Scientist: The target is a response regulatory domain-containing protein from Anaerolineales: MEKPQALIIDDDEMLATFFASAFEDADYEVCTVHDGQKALSYLNDHVPNVVVLDLQLPHVSGEQLLSYIREDVRFKDTWVFVASIEGTRVSYLHEQADIVLTKPVAYQQVVQLAERVHPKVQSA

The starting minibinder is: SRKGGLMMRKLKIRNPDGDTTEKDFDADASKEEVLEAVREMEFEDVDLEMVEELIERIFDLLEEGDPYLGVAQARDEETGKRVTVAFMPDN

The predicted pose of the binder on its target:
């Protein structure tokens, strides 16, 4: 059985592991990348079902990655979750991201959201 | 790792220098028990009060009966570096 794919883009390894564990519990195959350049390389060759993007990235900004994903029709069915620290200005994120996760974040919240957007649930 | 069939929660604290401090807690540990244990830990280059605040924010997010698993992060205004606190599943 093929699992849907989730890409976690976060330079904080602990956060990447946290999100990866939650998506694995929701029955996704997970890939993590820790910088925006590697994220672009992955997205050039793959179309994940879900992207989790932390805004604090070296080299390529989270805003640039959001624009890249939203401007390319390949990703029209890709869910984009953006993780941000409370107090971060997020008005433009609501226009491009599907879901905004403001830290602190509960593990079960992420699992439930991942389950909600899982392709088997969405086929209805 | 799992020990004797007891459920555990792993607290991880990432300080500004990228080092991670870890401690295991019983799945039913109270917030007060977690904070008391954390006060006995030693942190280099991390303000204990910031760690305590992040832990409290995670617990405040949780509903009664929920496992205390979650992540909080803050930026140190003096250094600009992030401090991350996470309660991870024991998988």
């Amino acid at each position: 059985m093929e699992k849907p794919q989730a890409l976690i883009i976060d330079d904080d390894e602990m956060l990447a592991t946290f999100f990866a564990s939650a998506f694995e519990d929701a029955d996704y195959e997970v890939c993590t990348v820790h910088d925006g350049q590697k994220a672009l390389s992955y997205l050039n060759d793959h179309v994940p079902n879900v992207v989790v993007l932390d805004l604090q990235l070296p080299h390529v900004s989270g805003e640039q990655l959001l624009s890249y994903i939203r401007e390319d029709v390949r990703f029209k069915d890709t869910w984009v979750f953006v993780a941000s620290i409370e107090g971060t200005r997020v008005s433009y994120l609501h226009e491009q991201a599907d879901i905004v996760l403001t830290k602190p974040v509960a593990y079960q919240q992420v699992v439930q959201l991942a389950e909600r957007v899982h392709p088997k649930v969405q086929s209805a | 790792s799992r020990k004797g069939g007891l459920m555990m929660r792993k607290l991880k604290i990432r300080n500004p220098d990228g080092d991670t401090t870890e401690k295991d807690f019983d799945a039913d540990a109270s917030k007060e028990e977690v904070l008391e244990a954390v006060r006995e830990m030693e942190f280099e280059d991390v303000d204990l009060e910031m760690v305590e605040e992040l832990i409290e924010r995670i617990f405040d997010l949780l509903e009664e009966g929920d496992p205390y698993l979650g992540v909080a992060q803050a930026r140190d205004e003096e250094t600009g570096k992030r401090v991350t606190v996470a309660f991870m599943p024991d998988n």

All structures and outcomes here come from computation, not measurement.

Is predicted binding better after mutating the binder with G70W and A86Y, or not?

Colleague: Not. It's far worse, with no reliable placement on the target. In the starting design, our template, strand 3's G70 grazes the target's F18, V105, A106 and Y107, while strand 4's A86 rests against target M14. Either new ring might be too bulky.

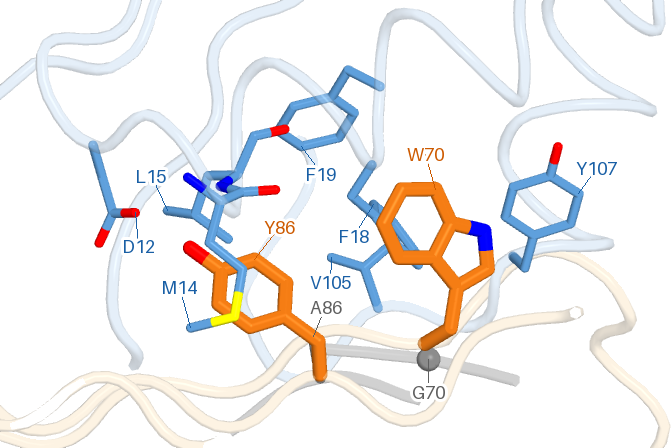
G70W and A86Y overlaid on the template's pose near target M14, F18 and Y107, with old side chains gray, new ones orange and target residues blue. Each close-up shows one of several predicted models, with close polar atoms joined by dashes; only those that persist from model to model count as bonds in the text.

Scientist: Is the binder improved by R57D with A72E?

Colleague: It appears not; predicted binding worsens. Helix 2's R57 and strand 3's A72 both lie against target P104. The shorter D57 scarcely reaches it, while E72 stays in contact. Lost packing or charge beside that nonpolar ring could outweigh a new contact between binder L62 and target A106.

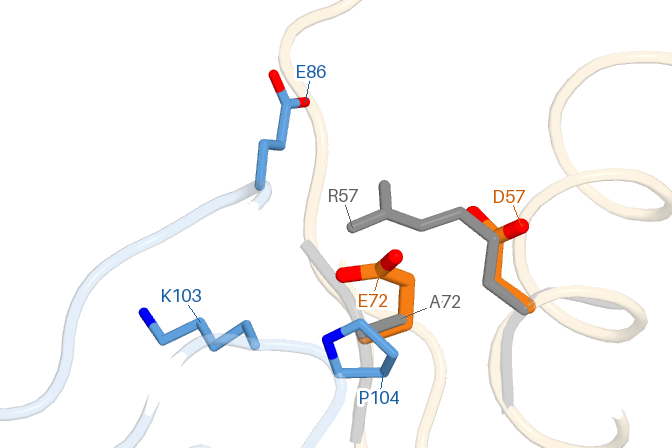
A72E and R57D beside target K103 and P104.

Scientist: Is L69Q with R75E a neutral change for binding?

Colleague: Yes, it's predicted to be about neutral, so the template stays. Loop residue 69 keeps its packing and backbone hydrogen bond with target Y107, and such a bond needs no particular side chain. Strand 3's position 75 merely goes from brushing target Q56 to brushing I85.

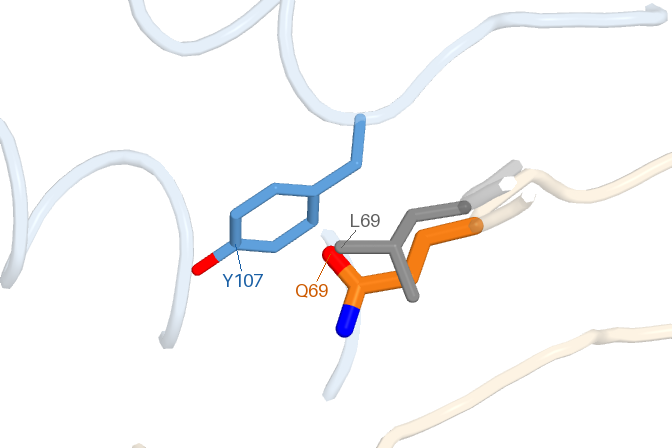
L69Q next to target Y107.

Scientist: Any binding penalty from G70W with R82H?

Colleague: Yes, a large predicted penalty, with no dependable pose. Strand 4's R82 normally meets target Q56 and forms a salt bridge with D11, which a shorter, mostly uncharged histidine would struggle to replace. But G70W has now lost the pose with different partners, so I suspect crowding there.

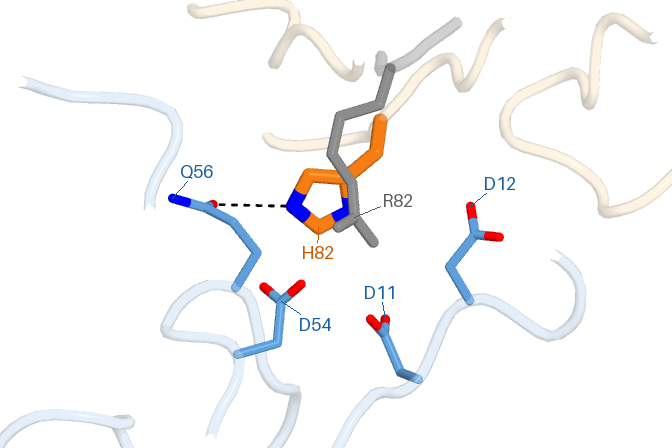
R82H near target D11, D54 and Q56.

Scientist: Is binding worse or better with K12L and R14V?

Colleague: Worse, by prediction. Both strand 1 positions still touch target M14, but valine cannot make R14's salt bridge to target D12. Binder R82 also slips off target Q56. The missing charge pair is a plausible cause, though the mutations aren't separated.

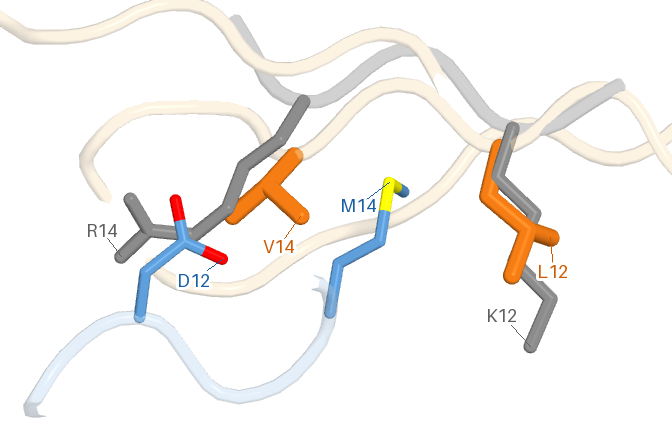
R14V and K12L beside target D12 and M14.

Scientist: How would you characterise the impact of K12A and L69E on the bound state?

Colleague: The modelled bound state is essentially unaltered, and the template stands. A12 still reaches target M14, and E69 preserves the packing and backbone bond with target Y107. Neither the lysine's charge nor the leucine's hydrophobicity seems essential.

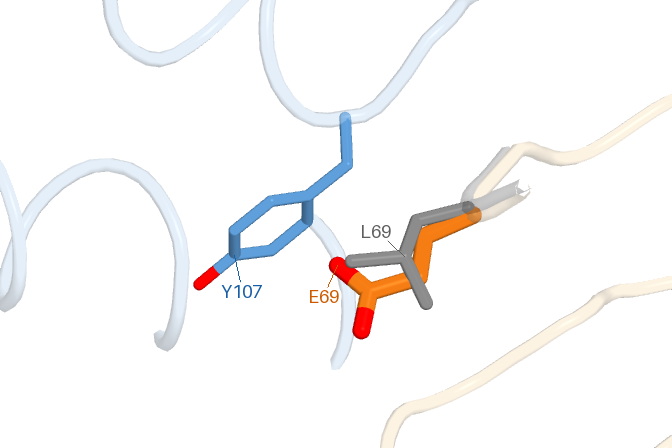
L69E alongside target Y107.

Scientist: Is binding better after K12L with A86Y, or not?

Colleague: Not. It's predicted to be worse. L12 keeps its contact with target M14. Y86 spreads over the target's D12, M14 and L15 and hydrogen-bonds to D12, but binder T84 loses its own bond to D12 and its contact with M14, and R82 loses its bridge to target D11. The tyrosine may disrupt better interactions than it supplies. Still, a pose survives, which points further to G70W in the first variant.

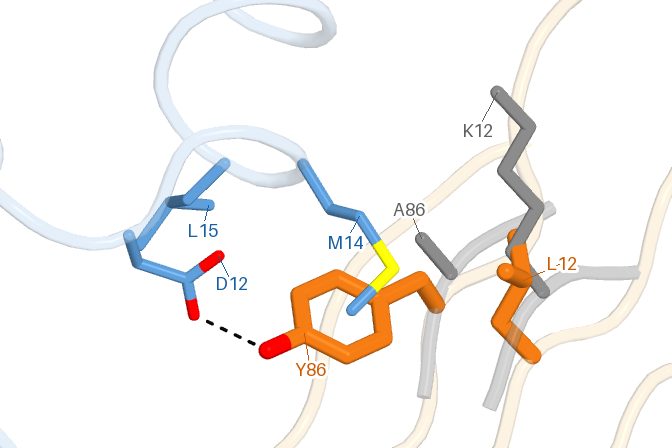
A86Y and K12L by target D12, M14 and L15.

Scientist: Is the binder improved by L61E with A72F?

Colleague: It appears not; predicted binding worsens sharply. From helix 2, L61 covers the target's nonpolar P104, V105 and A106, whereas E61 retains only P104. F72 extends to target K103 as well as P104. Charge probably suits this patch poorly, and the ring may be too big.

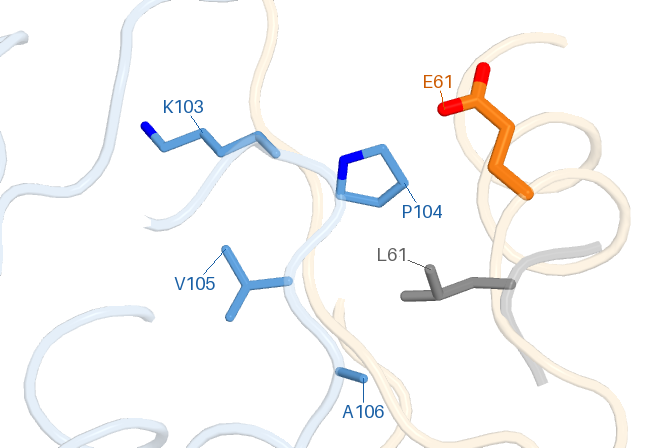
L61E facing target P104, V105 and A106.

Scientist: Is T84Y with M88T a neutral change?

Colleague: No, it's strongly detrimental in the prediction, and no convincing complex emerges. On strand 4, T84 hydrogen-bonds to target D12 while nestling against M14 and L15, and M88 lies on target T17 and F18. Tyrosine may overfill the first site, or threonine underfill the second.

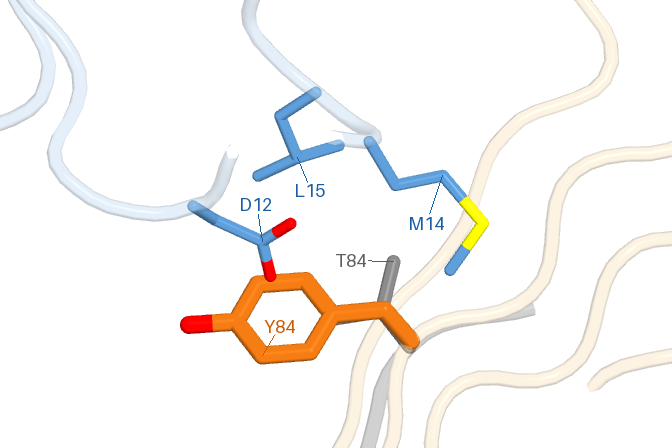
T84Y superimposed on the template's pose near target D12, M14 and L15.

Scientist: Any penalty from L61K with G70D?

Colleague: Yes, a heavy predicted one, leaving the binder's position uncertain. Lysine puts charge where leucine covers target P104 to A106, and aspartate adds both charge and volume near target F18. Either could be costly against such nonpolar surfaces.

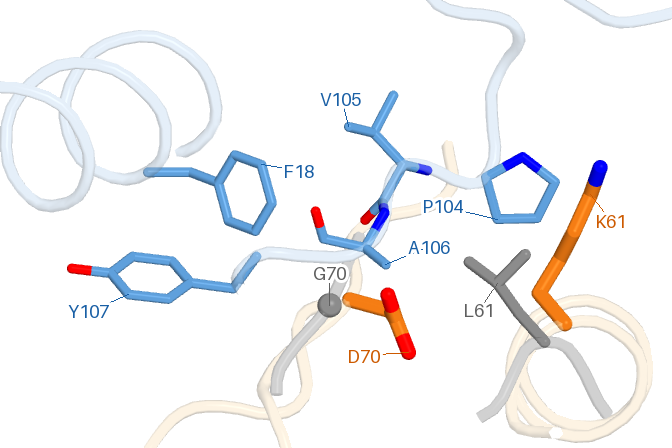
G70D and L61K near target F18 and P104 to Y107.

Scientist: Is binding worse or better with K12G and V71A?

Colleague: Better, as computed, and this variant becomes the template. G12 hardly touches target M14. On strand 3, A71 gives up valine's contact with target L15 but keeps F18 and the backbone hydrogen bond to V105. Binder T20 now reaches target M14, and T84 rests against target D12. Smaller residues may let the sheet settle more comfortably, though neither mutation can take the credit alone.

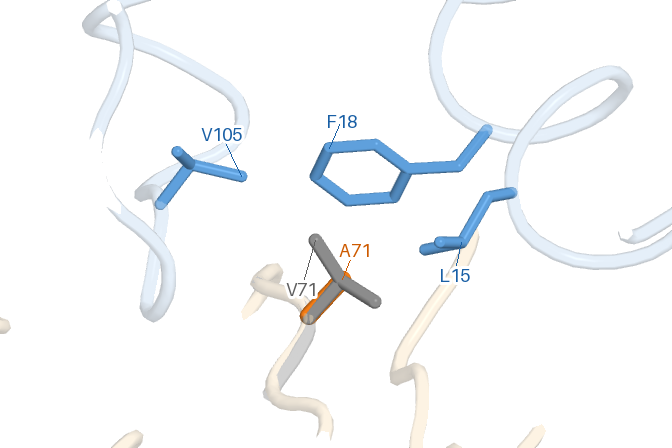
V71A among target L15, F18 and V105.

Scientist: What do R82D and M88L do to the bound state?

Colleague: It's about unaltered in the prediction, so neither is kept. In this template, R82 forms salt bridges with target D11 and D54 and touches I85, whereas D82 only skims target Q56. L88 keeps target F18 but drops T17, and binder Q73 loses its hydrogen bond to target D12. The contacts don't explain why these losses cost so little.

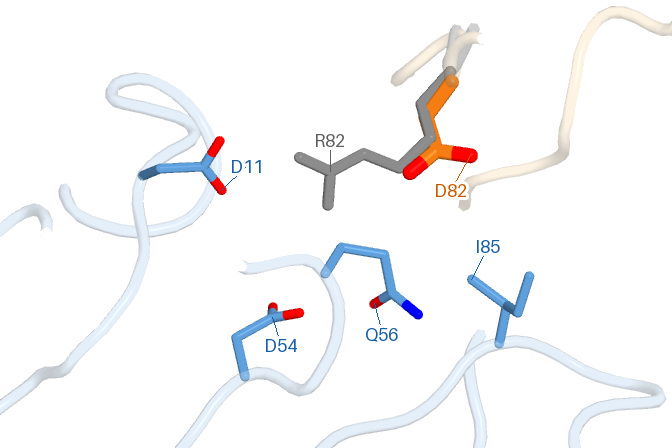
R82D near target D11, D54, Q56 and I85.

Scientist: Is binding better after G70H with F87Y, or not?

Colleague: Not. It's predicted to be far worse, without a trustworthy pose. Strand 4's F87 only grazes target F18, and tyrosine adds just a hydroxyl. Every replacement of G70 so far accompanies a lost pose, suggesting no room for a side chain there, although none is tested alone.

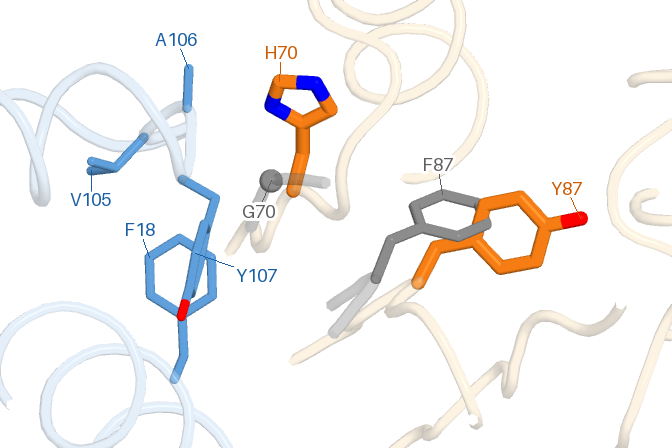
G70H and F87Y around target F18, V105 and Y107.

Scientist: Is the binder improved by L61F with L62F?

Colleague: It appears not; modelled binding weakens. On helix 2, F61 keeps target P104 and A106 but loses V105, while position 62 touches A106 either way. Hydrophobicity alone seems insufficient, and flat rings may fit less snugly than branched leucines.

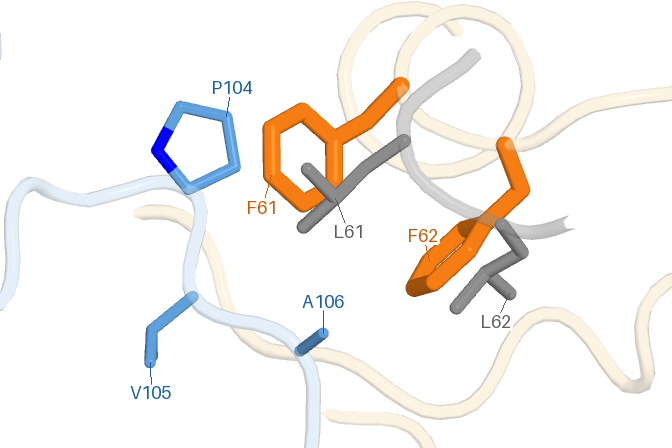
L61F and L62F against target P104, V105 and A106.

Scientist: Is A71V with A72Y neutral?

Colleague: No, it's predicted to be very detrimental. V71 regains target L15, keeping F18 and the backbone bond to V105. Y72 stretches beyond target P104 to K103, as phenylalanine does. Since the starting design accommodates V71, the tyrosine is the likelier main cause.

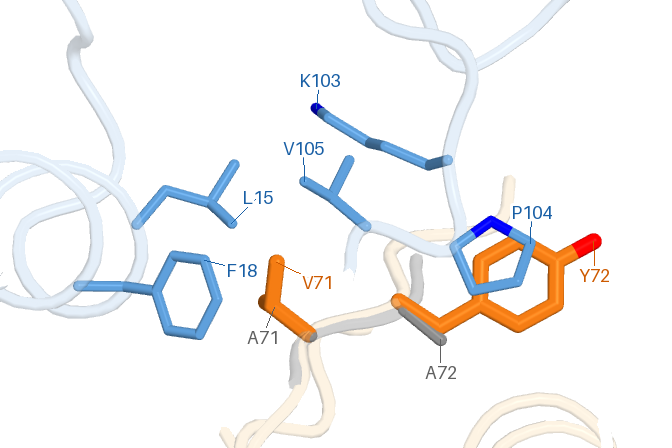
A71V and A72Y near target L15, F18, K103 and P104.

Scientist: Any penalty from P67D with P89K?

Colleague: None; it's a predicted bonus, and this becomes the template. Both are loop positions. P67 has no consistent target contact, whereas D67 touches target Q108 and hydrogen-bonds to its backbone. K89 keeps proline's contact with target Y107 and adds a salt bridge to D25. Binder M88 shifts from target T17 and F18 to M14. Either new polar link, or both, could explain the gain.

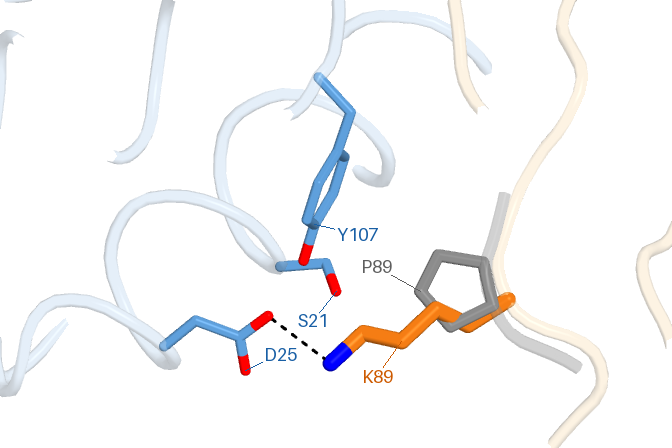
P89K beside target S21, D25 and Y107.

Scientist: Is binding worse or better with L61W and A72F?

Colleague: Far worse, by prediction. W61 still covers target P104, V105 and A106, and F72 again adds target K103 to P104, so lost contacts don't explain it. Every variant with a ring at 72 fares badly, perhaps because it hinders close approach to the target's loop. Tryptophan may contribute too.

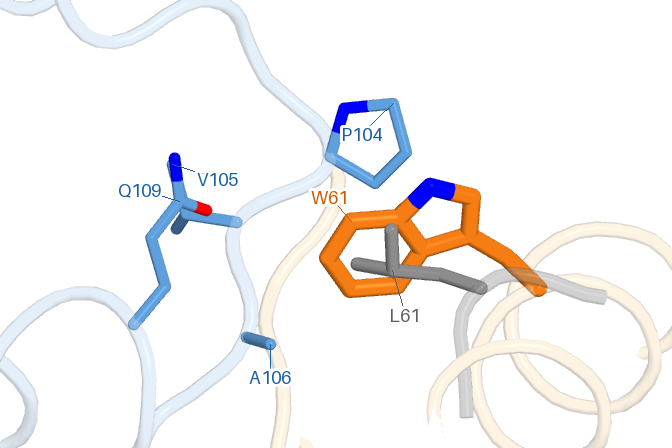
L61W over target P104, V105 and A106.

Scientist: How do A71K and Q73F affect the bound state?

Colleague: The computed bound state is greatly destabilised, with no credible pose. Lysine brings a long, charged chain to alanine's spot beside target F18. Strand 3's Q73 touches target I85 and hydrogen-bonds to D12 and K103, bonds a phenylalanine side chain cannot make. Either change could be responsible.

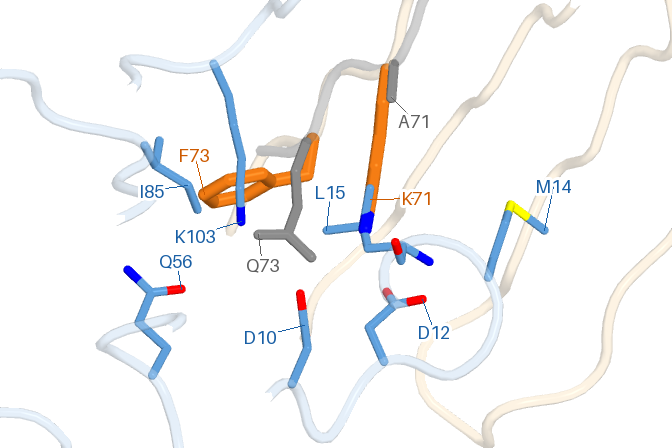
A71K and Q73F overlaid on the template's pose near target D12, L15, I85 and K103.

Scientist: Which design is best overall?

Colleague: The template carrying K12G, V71A, P67D and P89K. Its interface is modelled with confidence, and its predicted binding is far better than the start's: SRKGGLMMRKLGIRNPDGDTTEKDFDADASKEEVLEAVREMEFEDVDLEMVEELIERIFDLLEEGDDYLGAAQARDEETGKRVTVAFMKDN

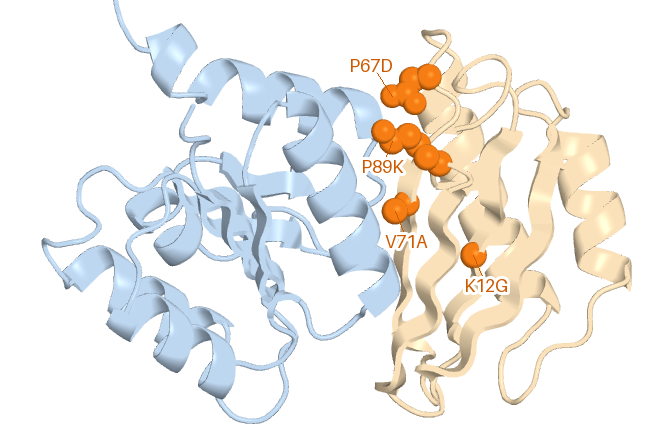
The final complex, with the target pale blue, the binder pale orange and side chains that differ from the start as orange spheres.

Scientist: So what does this target want from a binder?

Colleague: The predictions favor backbone hydrogen bonds from binder positions 69 and 71 to target Y107 and V105, with small residues alongside: glycine at 70 and alanines at 71 and 72. Leucine at 61 suits the nonpolar stretch from target P104 to A106. Around target D12 and M14, they favor the binder's hydrogen-bonding Q73 and T84, positively charged R14 and small A86. At the edges, binder D67 and K89 supply polar links to target Q108 and D25.

Position 69 tolerates polar side chains, 12 can be tiny, and R82 looks less essential than its salt bridges suggest. With the caveat that mutations always come in pairs here, the predictions argue against replacing G70, against charge at 61, and against aromatic bulk at 61, 72, 84 or 86, even when it adds contacts.